Engineer: The target is a putative acetyltransferase from Gammaproteobacteria, possibly just one domain of it: MINLEVGTQIHYPILLKVWESSVRATHDFLQEQDIQALRPLLHTYFPDLNITFARLCCDSSIVGFTGVSENRIEMLFVDAAQRGKGVGKRLLRHAIDVQRADELDVNEQNPQAITFYKKHGFETVGRSEVDGQGRPYPLLHMKLRETSQVITYE

The starting design is a 70-residue minibinder: MKSYRIYAIRVLFNPGLNEKALKELIKFFEKTDDEEAIELAKELRKNPGKWRKSYSKLIRIMVKLDKKKQ

Folding the sequences together gives this model.
């Protein structure tokens, strides 16, 4: 029901729309002018990431993507309207099993994401606190447990 | 040098501060000839927690520096 495809320059405008929709729903610290300024930066930076996106077979819509750099998941965004369809799981499993990613950061105040990553074998190995006023949000540094990796002997 | 965009991603596209990435981005700013970037680097070395208040300035500087790096 979900196909994963490599993201290239022709996909970037759609991927920006997925990112924008996701952050408007989840990133209340971003002002509108920040989102508009970040869009061209993200477009410029997509080539520095290994982009995989998810397409629904039913209507061919692009509904999520990851950006991986070396062994890190730098980005994972899912269209908020498409939650509960396994999009995030498919993207995460591909990043772990195919792209060999074993690290990520997650906002401490996002318990759904933390629970999701822990379910898939990640554990917290560090925490970055924010100095000063208490907000914004601390980051948890997560790493895949060694027993959760797929071992390919060849 | 070749990874300053990855450090920018980690700083700008996360809701919380990635201190390691910010430190590396500061080093990149210090090596530029852009006075605004150098000045921001000094401010953020002194108080990394203020990166949130400098968010729009960070974005503007990255746009400017990316245009120069063609």
């Amino acid at each position: 029901m979900i196909n994963l495809e490599v993201g290239t320059q022709i996909h970037y405008p759609i991927l920006l729309k997925v990112w924008e929709s996701s952050v408007r729903a989840t990133h209340d610290f971003l002002q509108e002018q920040d989102i508009q300024a970040l869009r061209p930066l993200l477009h410029t930076y997509f080539p520095d990431l290994n982009i995989t996106f998810a397409r629904l077979c039913c209507d061919s819509s692009i509904v999520g993507f990851t950006g991986v750099s070396e062994n890190r998941i730098e980005m994972l965004f899912v269209d908020a309207a498409q939650r509960g369809k396994g999009v995030g799981k498919r993207l995460l499993r591909h990043a772990i099993d195919v792209q060999r990613a074993d690290e990520l950061d997650v906002n401490e105040q996002n318990p759904q994401a933390i629970t999701f990553y822990k379910k898939h074998g990640f554990e917290t190995v560090g925490r970055s606190e924010v100095d000063g006023q208490g907000r914004p949000y601390p980051l948890l540094h997560m790493k895949l447990r060694e027993t959760s990796q797929v071992i390919t002997y060849e | 040098m070749k990874s300053y965009r990855i450090y920018a991603i980690r700083v700008l596209f996360n809701p919380g501060l990635n201190e390691k990435a910010l430190k590396e981005l500061i080093k990149f700013f210090e090596k530029t000839d852009d006075e605004e970037a150098i000045e921001l680097a000094k401010e953020l070395r002194k108080n990394p927690g203020k990166w949130r208040k400098s968010y729009s300035k960070l974005i503007r500087i990255m746009v400017k520096l990316d245009k120069k790096k063609q």

Where does it sit?

Analyst: Its first and fourth helices cover a largely hydrophobic target patch around Leu38, Leu41 and Tyr45, while a loop reaches target Asp105 and Val130. All structures and binding outcomes here are computed, not measured. Each mutant is compared with the baseline, the best design so far.

Engineer: Binder Leu12 rests against target Leu38. How does Leu12Val look for binding?

Analyst: Poor; predicted binding deteriorates. Valine still reaches Leu38, but being shorter, it probably fills the space less well.

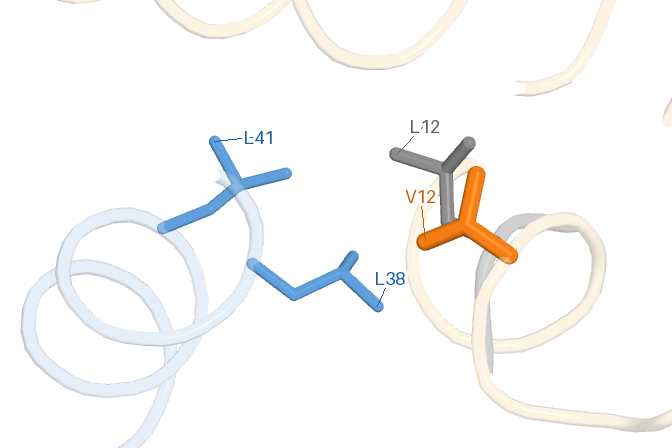
Leu12Val beside target Leu38 and Leu41, with the old side chain gray, the new one orange and target residues blue. Here and below, any dashes link polar atoms that lie close in one sampled model; the text goes by what most predictions agree on, which may be fewer bonds.

Engineer: Binder Leu17 touches target Val130, and Asn47 grazes target Asp131. Quick check on Leu17Tyr/Asn47Asp: gain, loss, or wash?

Analyst: A predicted gain, so this pair enters the baseline. Tyr17 lies along target Ser128, Glu129 and Val130 and makes a backbone-to-backbone hydrogen bond with target Tyr137. Asp47 has no lasting contact. The ring's broader footprint may explain the gain, though neither mutation is isolated.

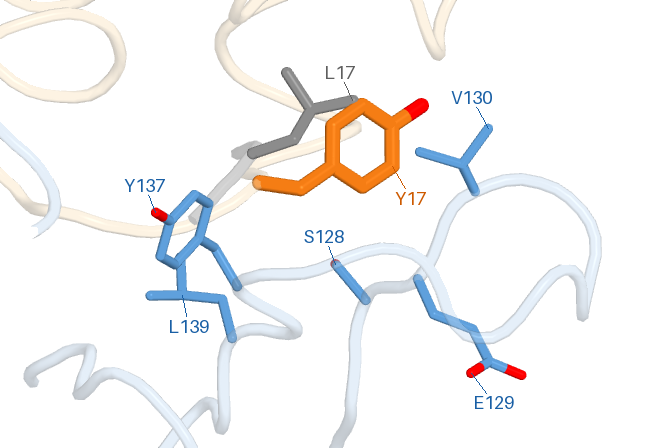
Leu17Tyr with target Ser128, Glu129, Val130 and Tyr137.

Engineer: Binder Trp51 leans on target Phe29 and Tyr137. Is Trp51Ile's binding stronger or weaker?

Analyst: Much weaker, in the prediction. Isoleucine keeps no stable contact, presumably because it cannot span the two aromatic rings as tryptophan does.

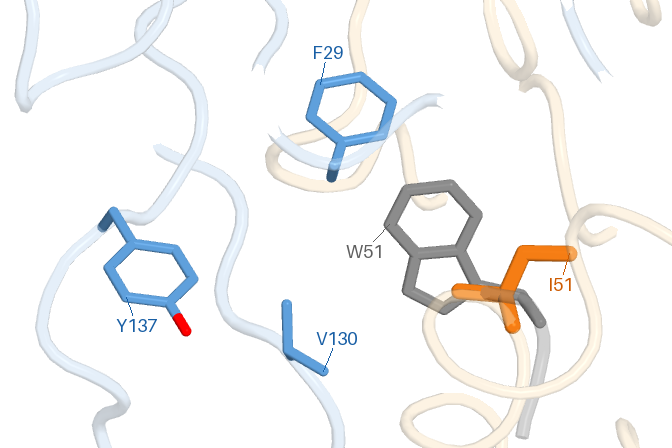
Trp51Ile near target Phe29 and Tyr137.

Engineer: Binder Asn14 hydrogen-bonds to the backbone of target Asp105. Suppose Asn14Ile were present. Would this be a poorer binder?

Analyst: No, it is predicted to be about as good. Isoleucine rests against Asp105, perhaps offsetting the lost bond. The baseline keeps asparagine.

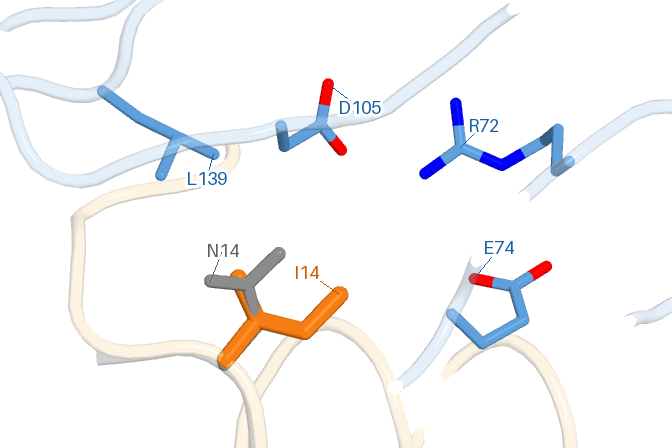
Asn14Ile near target Asp105 and Leu139.

Engineer: Binder Ile6 only brushes target Leu49, Ser69 and Glu74, and Trp51 has its two aromatic partners. What would you expect Ile6Arg/Trp51Ile to do to binding?

Analyst: Probably weaken it greatly. Arg6 forms a salt bridge with target Glu70, but Ile51 is disengaged and the binder shifts position. Trp51Ile alone is already costly, so this says little about arginine.

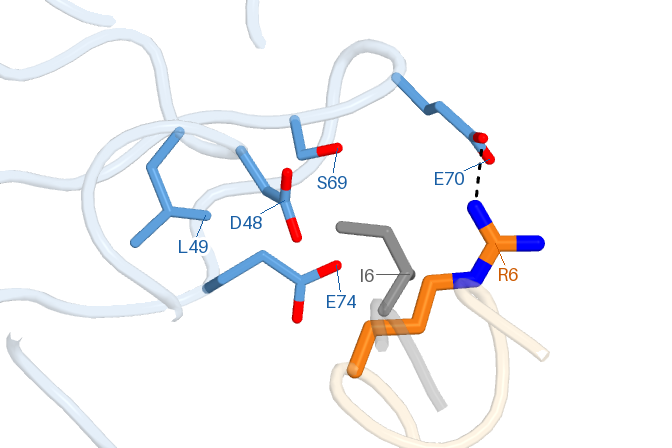
Ile6Arg near target Leu49, Glu70 and Glu74.

Engineer: Binder Tyr17 covers target Ser128 through Val130 and bonds to Tyr137's backbone. How does Tyr17His look?

Analyst: Poor; modelled binding declines. The backbone bond survives, but the contacts along that stretch go, suggesting that the larger ring matters.

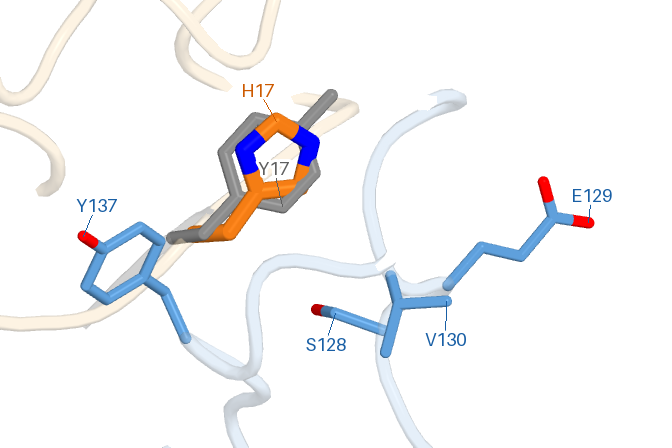
Tyr17His with target Ser128, Glu129, Val130 and Tyr137.

Engineer: Back to binder Leu12, against target Leu38. Leu12Gln: gain, loss, or wash?

Analyst: A large predicted loss. Glutamine keeps that contact and hydrogen-bonds to target Tyr45, but burying a polar amide here probably costs more than the bond repays.

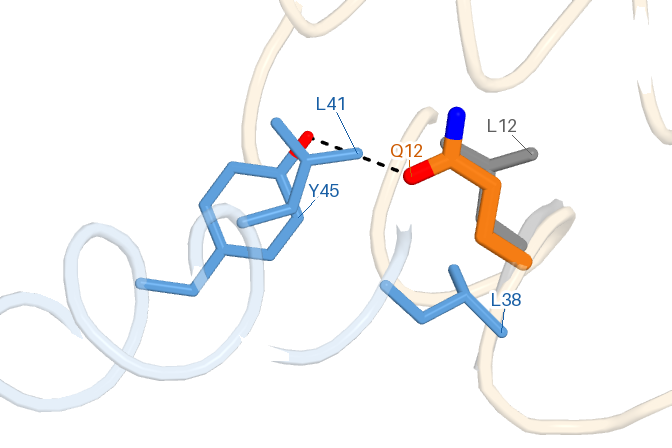
Leu12Gln among target Leu38, Leu41 and Tyr45.

Engineer: Binder Asn18 hydrogen-bonds to target Asp105 and touches Leu139. Stronger or weaker with Asn18Leu?

Analyst: Far weaker, as modelled. Leucine retains Leu139 but cannot bond to Asp105, and binder Pro15 and Tyr17 also lose contacts. The asparagine likely anchors this loop.

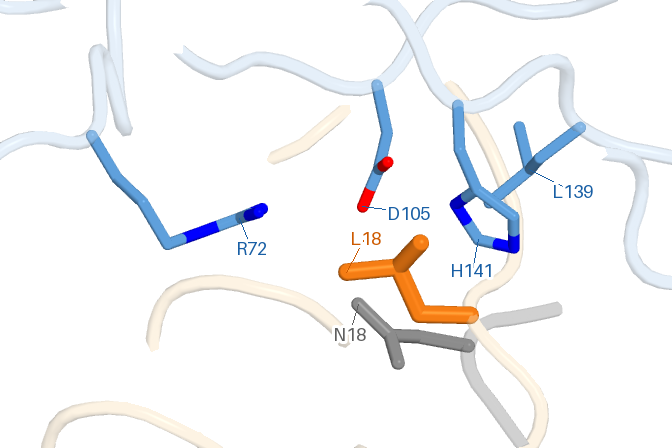
Asn18Leu near target Asp105 and Leu139.

Engineer: Binder Ile9 sits against target Tyr45 and Leu49. Would Ile9Met make a poorer binder?

Analyst: Yes, a poorer one in the prediction, although methionine keeps both partners and adds target Glu74 and Met75. Binder Arg5, Ala8 and Trp51 each lose a contact, so the longer chain may disturb the fit.

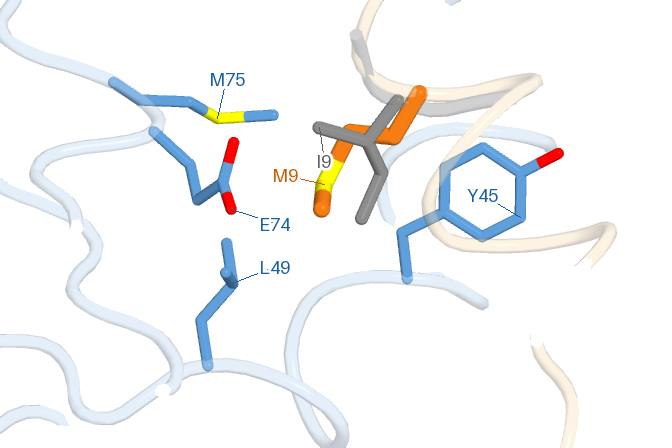
Ile9Met with target Tyr45, Leu49, Glu74 and Met75.

Engineer: Binder Tyr17 lines target Ser128 through Val130, while Ile59 meets target Ala37, Leu38 and Leu41. What should Tyr17Val/Ile59Trp do?

Analyst: Probably weaken binding sharply. Val17 only skims the target and lacks the bond to Tyr137, while Trp59 loses Leu41. Either mutation could be responsible.

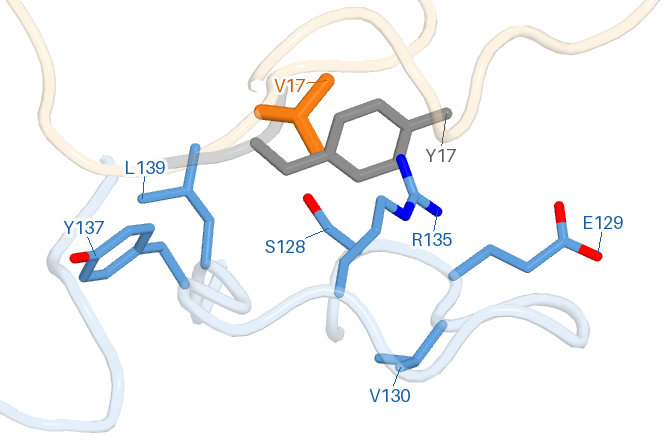
Tyr17Val near target Ser128, Val130, Tyr137 and Leu139.

Engineer: Binder Asp66 touches and hydrogen-bonds to target Tyr45. How does Asp66Glu look?

Analyst: Promising: predicted binding improves, and Glu66 joins the baseline. Its extra methylene seems to let it lie against target Leu41 while keeping the bond to Tyr45.

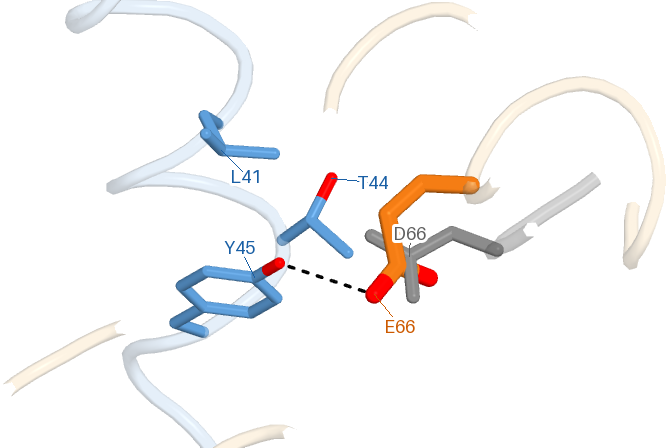
Asp66Glu with target Leu41, Thr44 and Tyr45.

Engineer: Binder Phe13 nestles among target Trp19, Leu38, Leu41, Leu42, Tyr45 and Met75. Phe13Thr: gain, loss, or wash?

Analyst: A computed loss. Threonine reaches only Leu42, probably leaving this hydrophobic pocket underfilled.

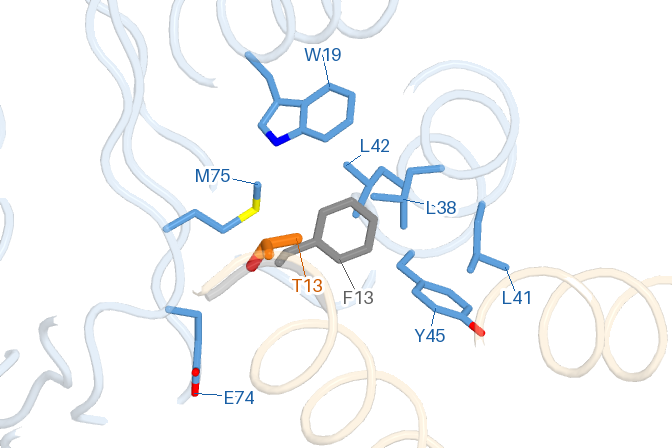
Phe13Thr amid target Trp19, Leu38, Leu42, Tyr45 and Met75.

Engineer: Binder Glu66 touches target Leu41 and bonds to Tyr45. Stronger or weaker with Glu66Lys?

Analyst: Predicted to be much weaker. Lysine lies against target Leu41 and Thr44 but leaves Tyr45. Unlike either acid, it cannot accept a hydrogen bond from the tyrosine hydroxyl, which may be the reason.

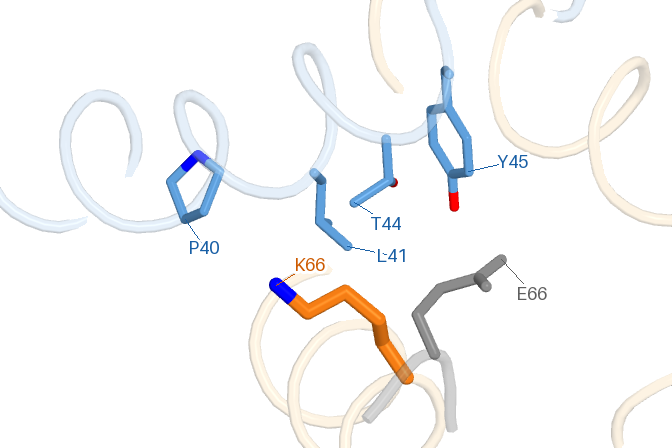
Glu66Lys near target Leu41, Thr44 and Tyr45.

Engineer: Binder Arg10 forms a salt bridge with target Glu74, close to the like-charged Arg72. Binder Tyr55 touches target Phe29, Leu30 and Asp34. Would Arg10Asn/Tyr55Leu make a poorer binder?

Analyst: Yes, far poorer by prediction. Asn10 has just a hydrogen bond to Glu74, and Leu55 loses Asp34. Both side chains shrink and may cover too little surface, but their effects can't be separated.

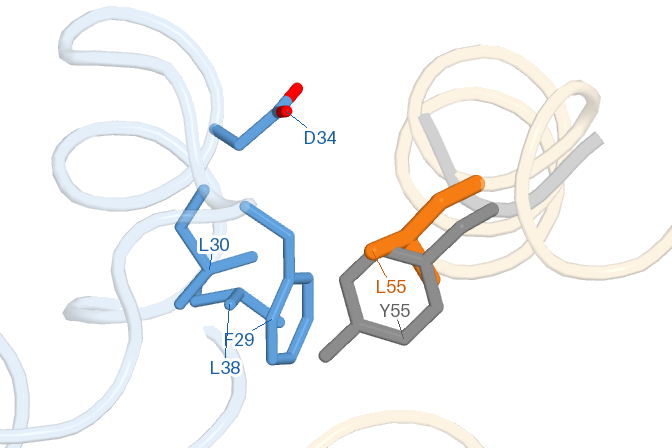
Tyr55Leu with target Phe29, Leu30 and Asp34.

Engineer: Binder Arg5 touches target Tyr45 and pairs with Asp48, as Arg10 does with Glu74. What do you expect Arg5Gln/Arg10Met to do to binding?

Analyst: Probably nothing, so the baseline stands. Both salt bridges go, yet Gln5 still meets Tyr45 and Asp48, and Met10 meets Arg72 and Glu74. Coverage may matter more than charge here, or relieving repulsion from Arg72 may compensate.

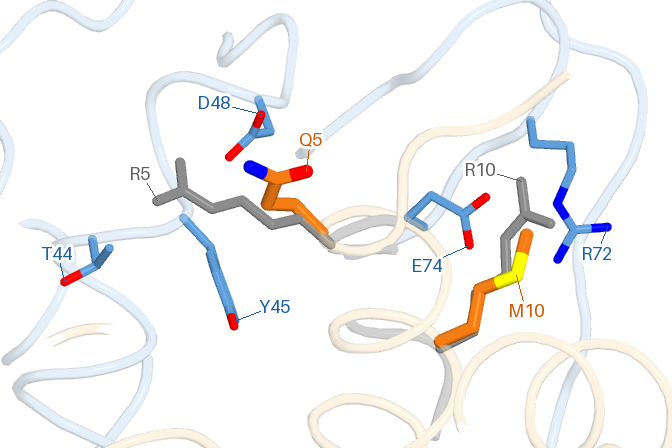
Arg5Gln/Arg10Met with target Tyr45, Asp48, Arg72 and Glu74.

Engineer: Binder Glu66 engages target Leu41 and Tyr45, while Gln70 has no regular partner. How does Glu66Met/Gln70Glu look?

Analyst: Poor; computed binding falls. Met66 touches target Pro40, Leu41 and Thr44, and the binder's Glu70 stays free. Losing the Tyr45 bond is a plausible cause, as with lysine, though the second mutation may contribute.

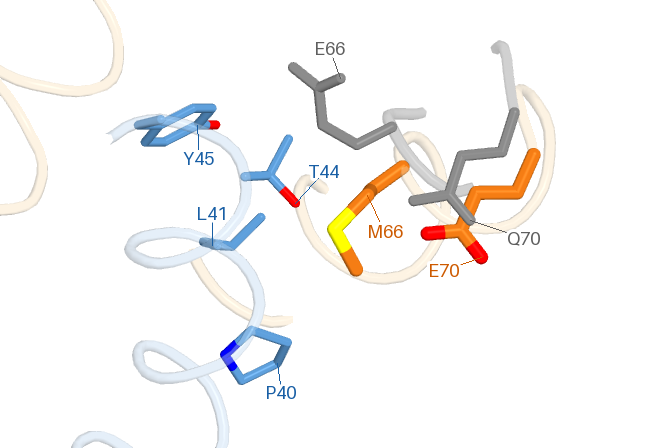
Glu66Met/Gln70Glu, with target Pro40, Leu41, Thr44 and Tyr45 drawn.

Engineer: Binder Met1 touches target Asp48. Met1Phe: gain, loss, or wash?

Analyst: A predicted wash, and methionine stays. Phenylalanine finds no consistent partner, so this terminal contact appears dispensable.

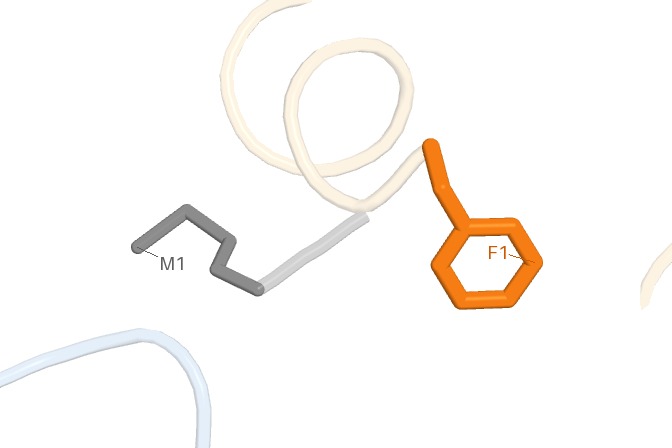
Met1Phe, with the old binder laid onto the new pose and no target residue close enough to draw.

Engineer: Binder Ile9 again, against target Tyr45 and Leu49. Stronger or weaker with Ile9Asn?

Analyst: Weaker, the prediction says. Asparagine only grazes those residues, along with target Glu74 and Met75. Taken with the methionine mutant, this suggests that both hydrophobicity and shape count.

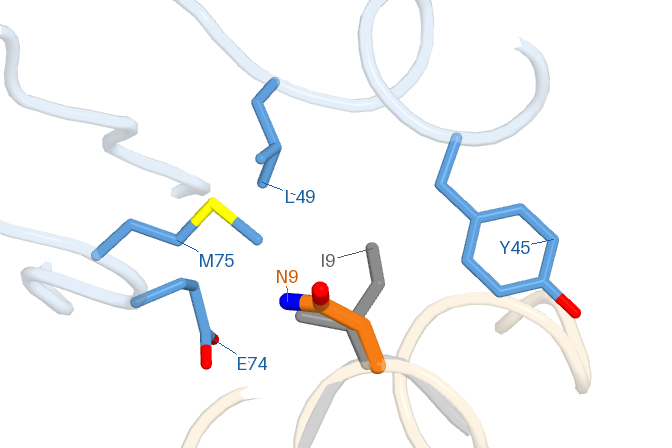
Ile9Asn near target Tyr45, Leu49, Glu74 and Met75.

Engineer: Binder Ile59 now rests on target Asp34, Ala37 and Leu38. Would Ile59Phe make a poorer binder?

Analyst: Yes, it is expected to. Phenylalanine keeps the same partners, so its own contacts don't explain the drop. Binder Leu12, Trp51 and Tyr55 each lose a contact, perhaps through crowding.

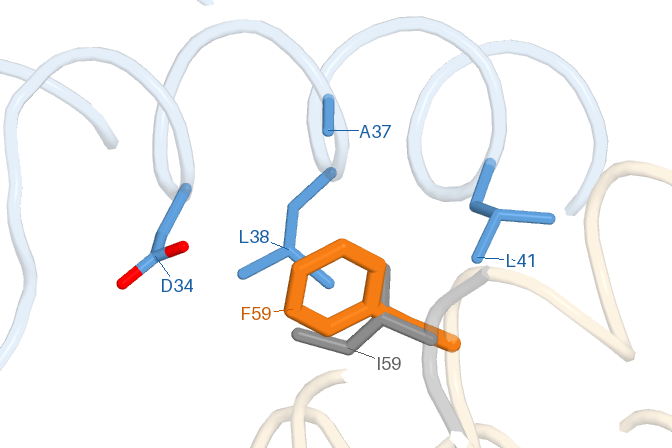
Ile59Phe with target Asp34, Ala37, Leu38 and Leu41.

Engineer: Which design comes out best overall?

Analyst: The one carrying Leu17Tyr/Asn47Asp/Asp66Glu, with a confidently modelled interface and far better predicted binding than the start: MKSYRIYAIRVLFNPGYNEKALKELIKFFEKTDDEEAIELAKELRKDPGKWRKSYSKLIRIMVKLEKKKQ

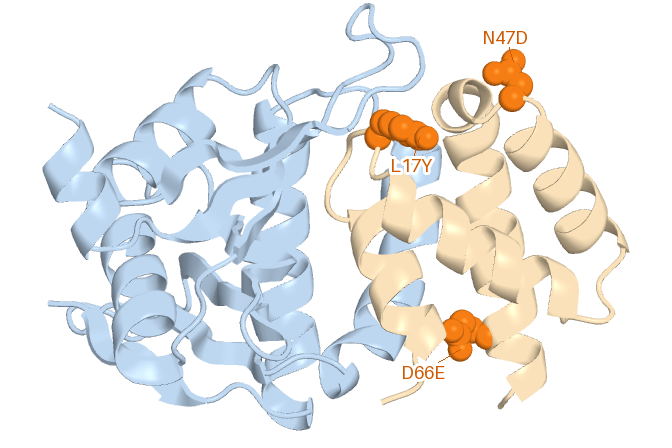
The final complex, with the target pale blue, the binder pale orange and side chains that differ from the start as orange spheres.

Engineer: So what does this target want from a binder?

Analyst: The predictions favor closely fitted hydrophobic side chains on the patch around target Leu38 and Tyr45: isoleucine at binder positions 9 and 59, leucine at 12 and phenylalanine at 13. They also favor large aromatics, with Trp51 against target Phe29 and Tyr137, and Tyr17 along target Ser128 through Val130. The key polar residues appear to be binder Asn18, bonding to target Asp105, and Glu66, bonding to target Tyr45 while touching Leu41.

Binder positions 1 and 14 look more tolerant, as do 5 and 10 when changed together to glutamine and methionine. The predictions argue against shrinking the aromatics, putting polar groups in the hydrophobic patch, adding length or bulk at 9 or 59, and giving up the hydrogen bonds at 18 and 66. An added contact does not by itself mean better predicted binding.